Q: The target is a DUF4398 domain-containing protein from Pseudomonadota: MPTLLLVMSFSVAACDGGLKSPSDVFLIPKDQIEAITKQANFGDVDAVKRLIAHYEASPENDAIAEEWRAKARALGDAQELYYFAKRQFTGAIIETESAKKREMLMGALKAAEQSLSSREDASTKQLIEEITRSLNNI

The starting design is a 78-residue minibinder: SKLLERLVEEAVSQLAPPGVSEEDKEEVKKKTYEKLSKIYGDDDEEDLDEDDRIYEIMDYRYDVRKYVRKLLKEIAAQ

The predicted pose of the binder on its target:
Amino acid sequence: MPTLLLVMSFSVAACDGGLKSPSDVFLIPKDQIEAITKQANFGDVDAVKRLIAHYEASPENDAIAEEWRAKARALGDAQELYYFAKRQFTGAIIETESAKKREMLMGALKAAEQSLSSREDASTKQLIEEITRSLNNI
Amino acid sequence: SKLLERLVEEAVSQLAPPGVSEEDKEEVKKKTYEKLSKIYGDDDEEDLDEDDRIYEIMDYRYDVRKYVRKLLKEIAAQ
């Protein structure tokens, strides 16, 4: 009986009500930041993505987070490319100037296609279809 | 959704400069929530692994901060 109770206590740790703000999930311990940054600078995509989440947790670091996001996209990370395309698409939907809207939709499409080439994904295919439809309706 | 509401409160707390009234902060929260809840709808992401969940939170927070900053600039220009 003891091993089954240990499995259930795993769930209790998740429910202890000590769950911090949504931002706290992303923090890197201070003594690990330098090592993880070195890994990211050598092209370790997982290290890059940890730094994105770490810096994005505080709004004063938005510019630093965006620099790492751009690196993840340059390394071909499908998840970063997909969410970049989503943000560009959402921005394009509310854009009223046709030329700017088209530019944002083209940027979104390029990022979504790059994401799909790295990772087969139904949500990415659907996003490409939505972007294409929006481009045709300009 | 409860996540979007928490992120809106977090962003206003972090981004509002000293001197912004509580009434203005509440209006920024209300407008931000109303605007973005129409775009996202209710949170229907079930069965997401932890990495996809983290990215969804970051995606929401990015848009929340952008819109909160916009509204705070409009208040400052009054």

How does it sit on the target?

A: Every structure and binding effect here comes from computation, not experiment. The binder leans mainly on helix 3. Its Tyr55, Asp59 and Tyr62 face the target helix bearing Glu80, Tyr83, Lys86 and Arg87, while its Arg61, Arg65 and Arg69 meet an acidic patch formed by target Glu56 and Asp62. Helix 1 touches the target loop at Pro59, and helix 2 reaches target Thr90.

Q: Binder Glu10, in helix 1, grazes target Pro22 and Ser23. Binder Tyr55 lies against target Lys49, Gln79, Glu80 and Tyr83, hydrogen-bonding to Glu80. Does E10I with Y55F hurt or help binding?

A: It is predicted to hurt, so the start remains the reference, the best design so far. The candidate cannot be placed reliably. Phenylalanine lacks the hydroxyl for the Glu80 bond, a possible cause, though E10I may contribute.

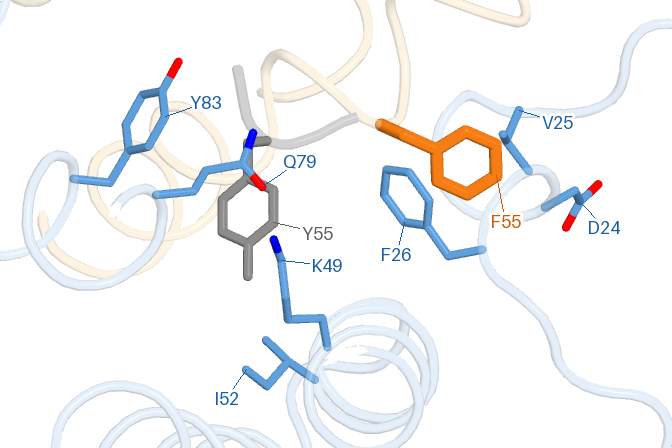
Y55F is laid onto the earlier design's pose, with the old side chain gray, the new one orange and target residues, including Lys49, Gln79 and Tyr83, blue. These views use one predicted model apiece and draw its polar contacts as dashes; the text follows the consensus of the predictions, so the two can differ.

Q: Will Y55N alone, at that same site by target Glu80 and Tyr83, let the binder engage more strongly?

A: No, far less strongly in the prediction, and no dependable pose emerges. Asparagine is polar, but probably too short to supply tyrosine's packing or reach its hydrogen-bond partner.

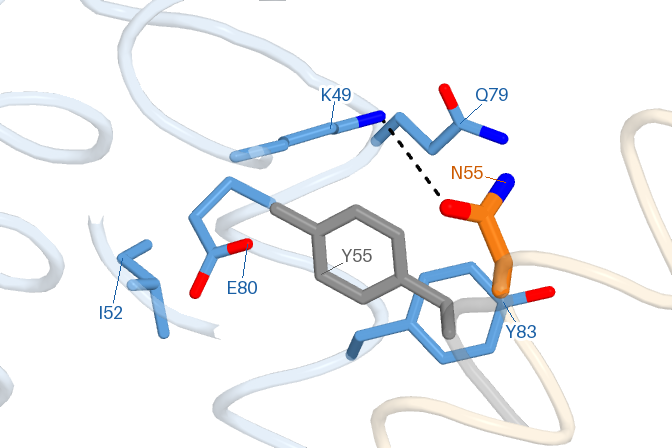
Y55N is shown with target Lys49, Ile52, Gln79, Glu80 and Tyr83.

Q: Binder Tyr40 in helix 2 and Asp63 in helix 3 make no lasting target contact. Is it true that Y40F with D63H would leave binding unaffected?

A: No, predicted binding rises, and this becomes the reference. Phe40 stays off the target and His63 just brushes target Thr90. Helix 1 gains contacts with target Ser21, Pro22 and Ser23, while binder Arg65 loses its salt bridge to target Glu56. These changes offer no clear explanation, and neither replacement can take sole credit.

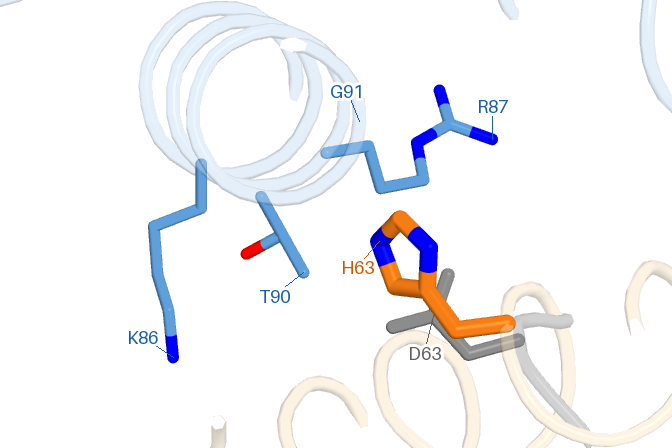
D63H is shown with target Lys86, Arg87, Thr90 and Gly91.

Q: Binder Asp59 touches target Tyr83 and forms a salt bridge with Lys86. Does the D59F variant hold on more tightly?

A: Seemingly yes, by a large predicted margin, and it becomes the reference. Phe59 lies against target Tyr83, Lys86, Arg87 and Thr90, and binder His63 gains a hydrogen bond to the Arg87 backbone. Lysine and arginine have long hydrocarbon stems, so this charged surface plausibly suits a ring better than a small acid that is costly to shield from water.

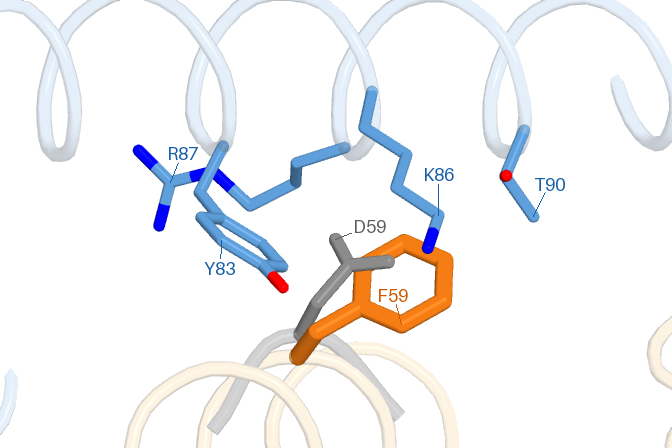
D59F is shown with target Tyr83, Lys86, Arg87 and Thr90.

Q: Binder Leu36, in helix 2, skims target Ile94, and Phe59 fills the site just described. Is L36E with F59Y an improvement over the reference?

A: No, it's a predicted step backward. Glu36 has no stable contact. Tyr59 trades packing against target Thr90 for a hydrogen bond, while binder His63 loses target Arg87 and binder Ile39 loses target Ile94. The hydroxyl may disturb the neighboring fit, or the new charge may unsettle helix 2.

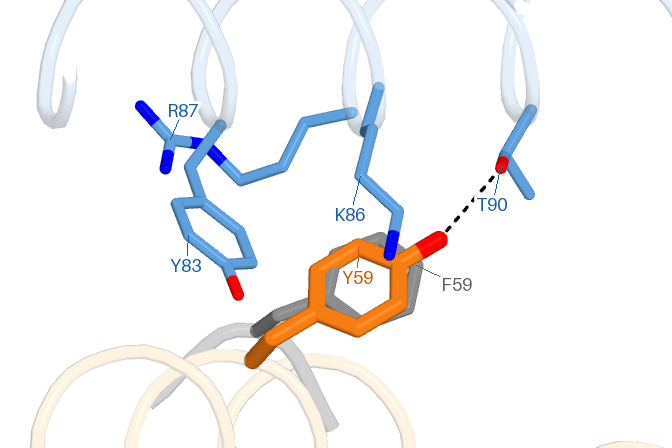
F59Y is shown with target Tyr83, Lys86, Arg87 and Thr90.

Q: Binder Phe59 and His63 both touch target Arg87 and Thr90. So if I introduce F59N and H63N, does binding go down?

A: No, modelled binding holds steady, and the reference stays. Asn59 keeps only target Tyr83, and Asn63 only Thr90. The binder shifts, bringing its Ile39 to target Ile93 and its Tyr67 to target Ile94, though some hydrogen bonds go, including Tyr55's. The new hydrophobic contacts may compensate, so a ring at 59 is not the only workable arrangement.

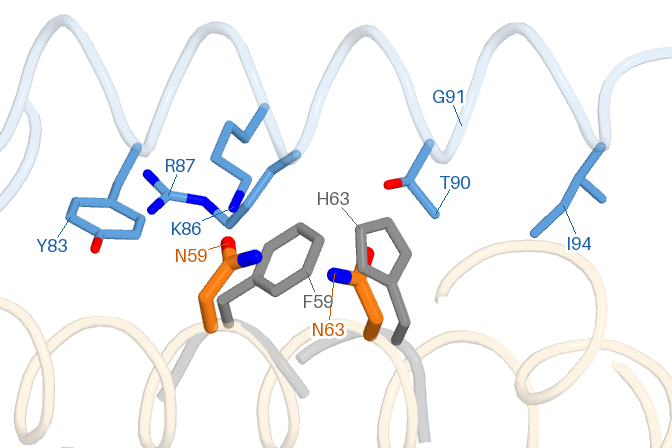
F59N and H63N are shown with target Tyr83, Lys86, Arg87, Thr90 and Ile94.

Q: Binder Arg65 pairs with target Glu56 and Asp62, bonds to the backbone of Glu56 and Ala57, and rests on Pro59. Its neighbor Lys66 has no regular partner. Does R65I with K66F hurt or help?

A: It hurts predicted binding badly. In a shifted pose, Ile65 retains only target Pro59, and Phe66 finds no partner. Isoleucine can offer the acidic patch neither charge nor side-chain hydrogen bonds, which is the likely cost, although K66F may share the blame.

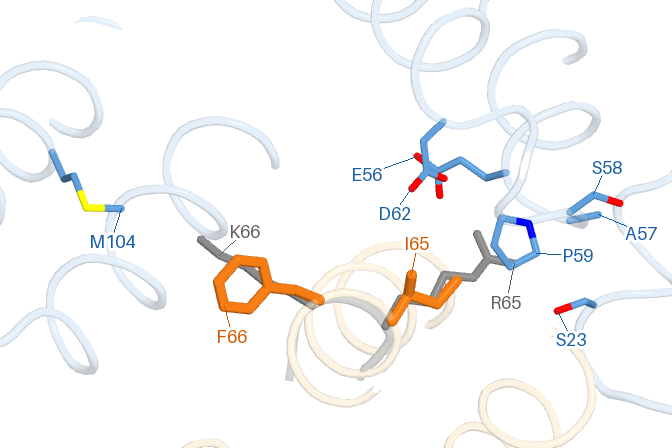
R65I and K66F are shown with target Glu56, Ala57, Pro59 and Asp62.

Q: Binder Leu15, in helix 1, touches target Pro59, and binder Met58, in helix 3, touches target Ala53 and Glu56. Will L15I with M58R give stronger engagement?

A: Yes, stronger by prediction, and both carry into the new reference. The pose shifts, with Ile15 still against Pro59. Arg58 keeps methionine's contacts and adds a salt bridge to target Glu56. A long stem with a positive tip seems suited to that spot, though this candidate doesn't separate the replacements.

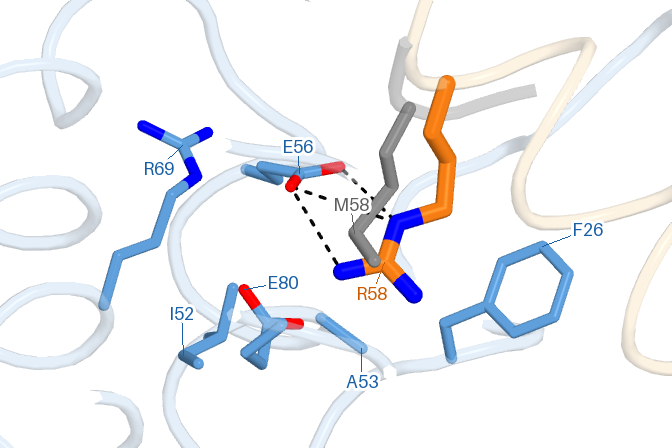
M58R is shown with target Ile52, Ala53, Glu56, Arg69 and Glu80.

Q: Binder Tyr60, in helix 3, has no persistent target contact. Would Y60R leave binding unaffected?

A: Yes, computed binding is essentially unaffected, and the reference stays. Arg60 doesn't engage the target either, which probably explains the tolerance. Binder Glu56 loses its packing against target Tyr83 at no evident cost.

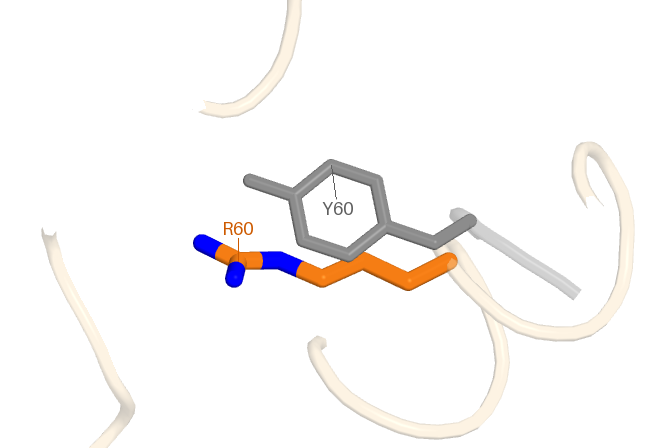
Y60R is shown with no target residue close enough to draw.

Q: Binder Lys35, in helix 2, rests against target Ile94, and binder Phe59 spans target Tyr83, Lys86, Arg87 and Thr90. Does the variant with K35N and F59G hold on more tightly?

A: Seemingly not; its predicted grip loosens greatly. Neither new residue keeps a stable contact. The pose shifts, and binder Arg58 pairs with target Glu80 but nears the like-charged target Arg69. Glycine removes the side chain and tends to weaken helices, so both lost packing and a less stable helix 3 could contribute, alongside the loss at Ile94.

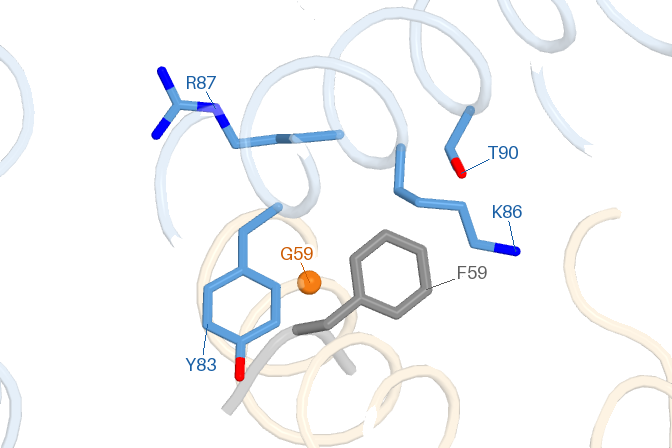
F59G is shown with target Tyr83, Lys86, Arg87 and Thr90.

Q: Binder Arg6 in helix 1 and Arg53 in helix 3 lack consistent target contacts. Is R6A with R53L an improvement over the reference?

A: No, it's predicted to be on par and isn't kept. Leu53 meets target Val7, and Ala6 and its helix 1 neighbors gather around target Phe10, while binder Arg58 loses packing against target Glu56. The contacts don't show why the added hydrophobic packing brings no gain.

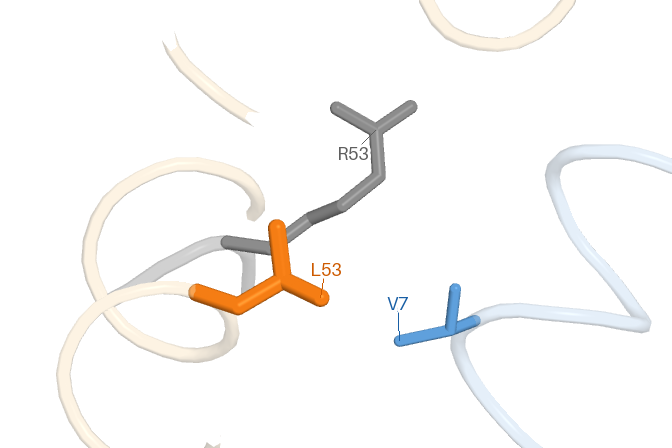
R53L is shown with target Val7.

Q: Binder Tyr55 hydrogen-bonds to target Glu80, and binder Arg65 pairs with target Asp62. If I introduce Y55H and R65L, does binding go down?

A: Yes, it drops steeply in the prediction, leaving no trustworthy pose to inspect. Histidine is shorter than tyrosine and leucine cannot form a salt bridge, so helix 3 may lose support toward both ends.

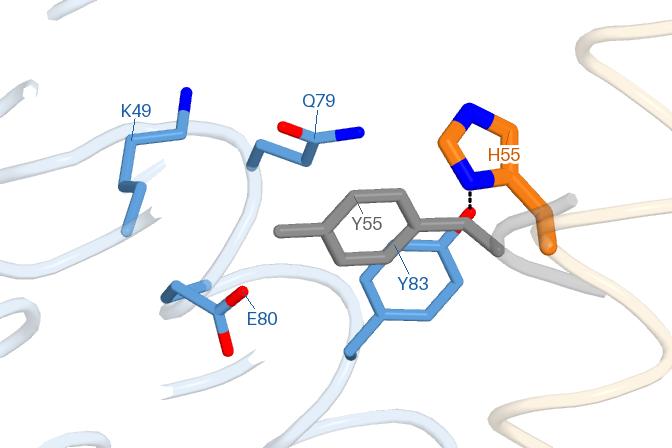
Y55H is shown with target Lys49, Gln79, Glu80 and Tyr83.

Q: Neither Tyr60 nor Tyr67 on binder helix 3 holds a target contact in the reference. Does Y60R with Y67E hurt or help?

A: Neither, as modelled, so the reference stands. Both new residues stay off the target, though the pose shifts and binder Ile54 reaches target Phe26. These positions probably accept charges because they remain outside the interface.

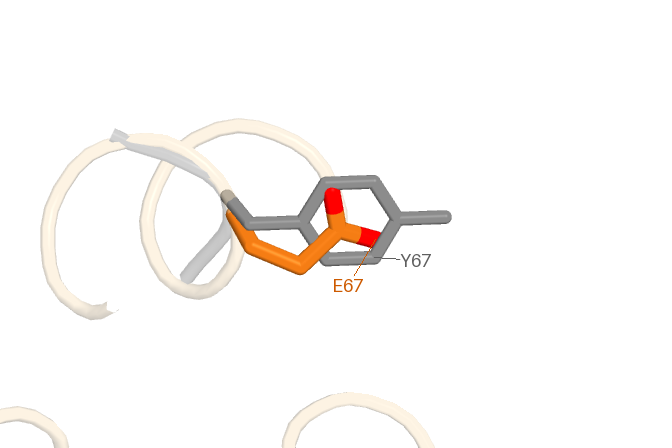
Y67E is shown with no target residue near enough to draw.

Q: Binder Phe59 covers the target patch from Tyr83 to Thr90, and binder Arg65 contacts target Glu56, Pro59 and Asp62. Will F59N with R65K let the binder engage more strongly?

A: No, expected binding is much weaker. Asn59 keeps only target Tyr83. Lys65 preserves the backbone bond and salt bridge but loses Pro59, and in the shifted pose binder Glu56 lets go of target Tyr83. Asn59 is tolerated alongside H63N in an earlier design, so the drop may reflect Lys65 or the combined loss of packing.

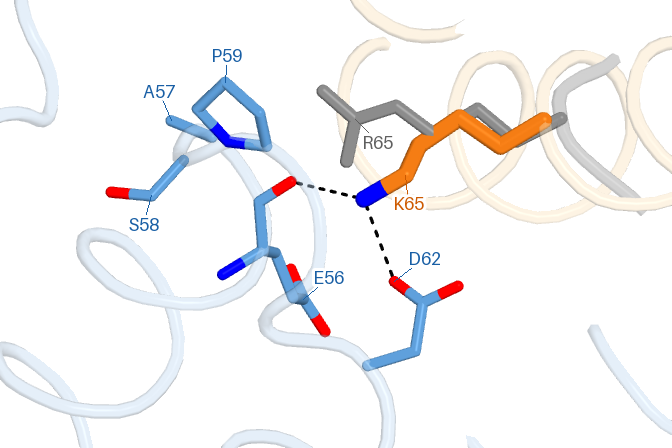
R65K is shown with target Glu56, Ala57, Ser58, Pro59 and Asp62.

Q: Is it true that F59D alone, putting aspartate back on that Tyr83 to Thr90 patch of the target, would leave binding unaffected?

A: No, predicted binding drops. The pose shifts, with Asp59 touching target Tyr83 and pairing with Arg87, while binder His63 loses its bond to the Arg87 backbone. Again a salt bridge here seems worth less than phenylalanine's broad packing.

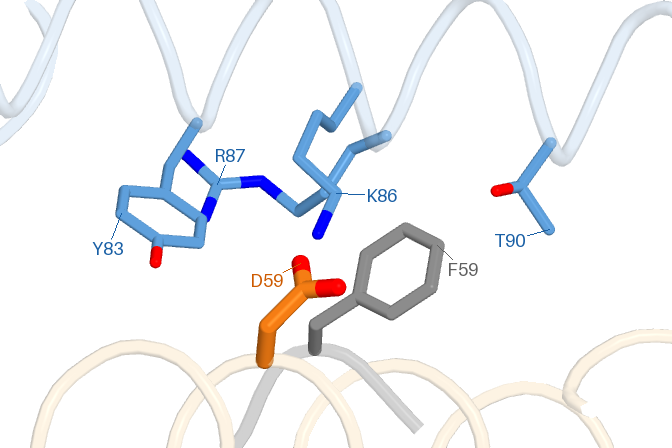
F59D is shown with target Tyr83, Lys86, Arg87 and Thr90.

Q: Binder Arg58 touches target Ala53 and pairs with Glu56, while binder His63 contacts target Arg87 and Thr90. Does the variant with R58M and H63D hold on more tightly?

A: Seemingly not; its modelled grip loosens sharply. Met58 keeps the packing without the salt bridge, Asp63 only grazes Arg87, and binder Phe59 slips off target Thr90 as the pose moves. This suggests that Arg58, His63 or both matter, without telling their shares.

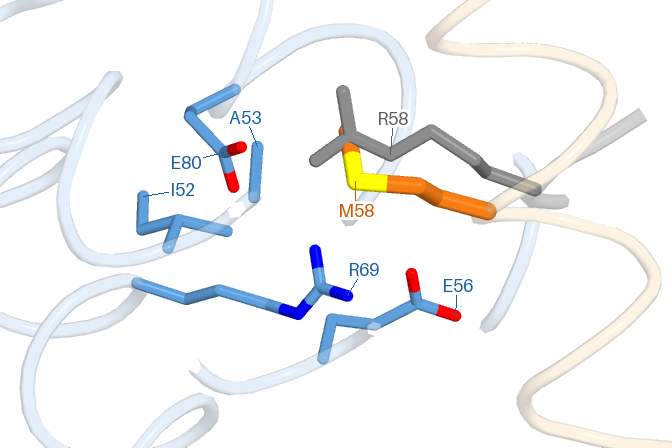
R58M is shown with target Ile52, Ala53, Glu56, Arg69 and Glu80.

Q: Which design comes out best overall?

A: The one carrying L15I, Y40F, M58R, D59F and D63H, which has a confidently modelled interface and is predicted to bind far better than the start: SKLLERLVEEAVSQIAPPGVSEEDKEEVKKKTYEKLSKIFGDDDEEDLDEDDRIYEIRFYRYHVRKYVRKLLKEIAAQ

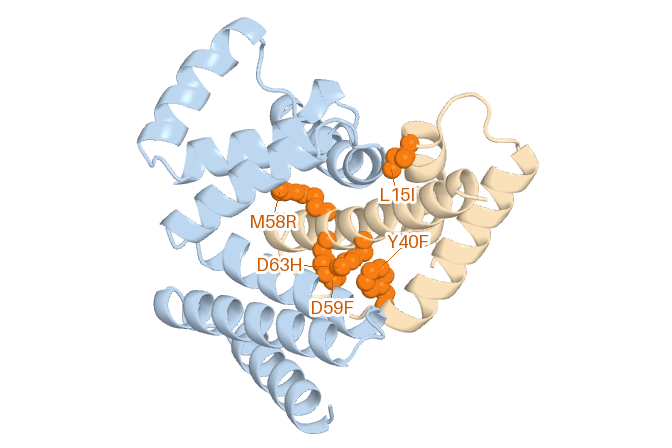
The final complex is shown with the target pale blue, the binder pale orange and the side chains that differ from the start as orange spheres.

Q: What does this target want from a binder?

A: The predictions favor a helix 3 that presents aromatic side chains to the target's Gln79 to Thr90 stretch and arginines to its Glu56 and Asp62. On the binder, that means tyrosine at 55, for packing and a hydrogen bond to target Glu80, and phenylalanine at 59, the only gain traced to a single replacement. Arginine at 58 and histidine at 63 are favored too, though the evidence comes from paired changes. Arg65 is worth keeping, flanked by Arg61 and Arg69, since every candidate replacing it fares far worse, even with lysine, although each carries another replacement.

The predictions discourage shortening binder residue 55, putting aspartate or glycine at 59, or making 65 hydrophobic. Binder positions 60 and 67 tolerate charge, and extra hydrophobic contact with target Val7 and Phe10 brings no predicted benefit.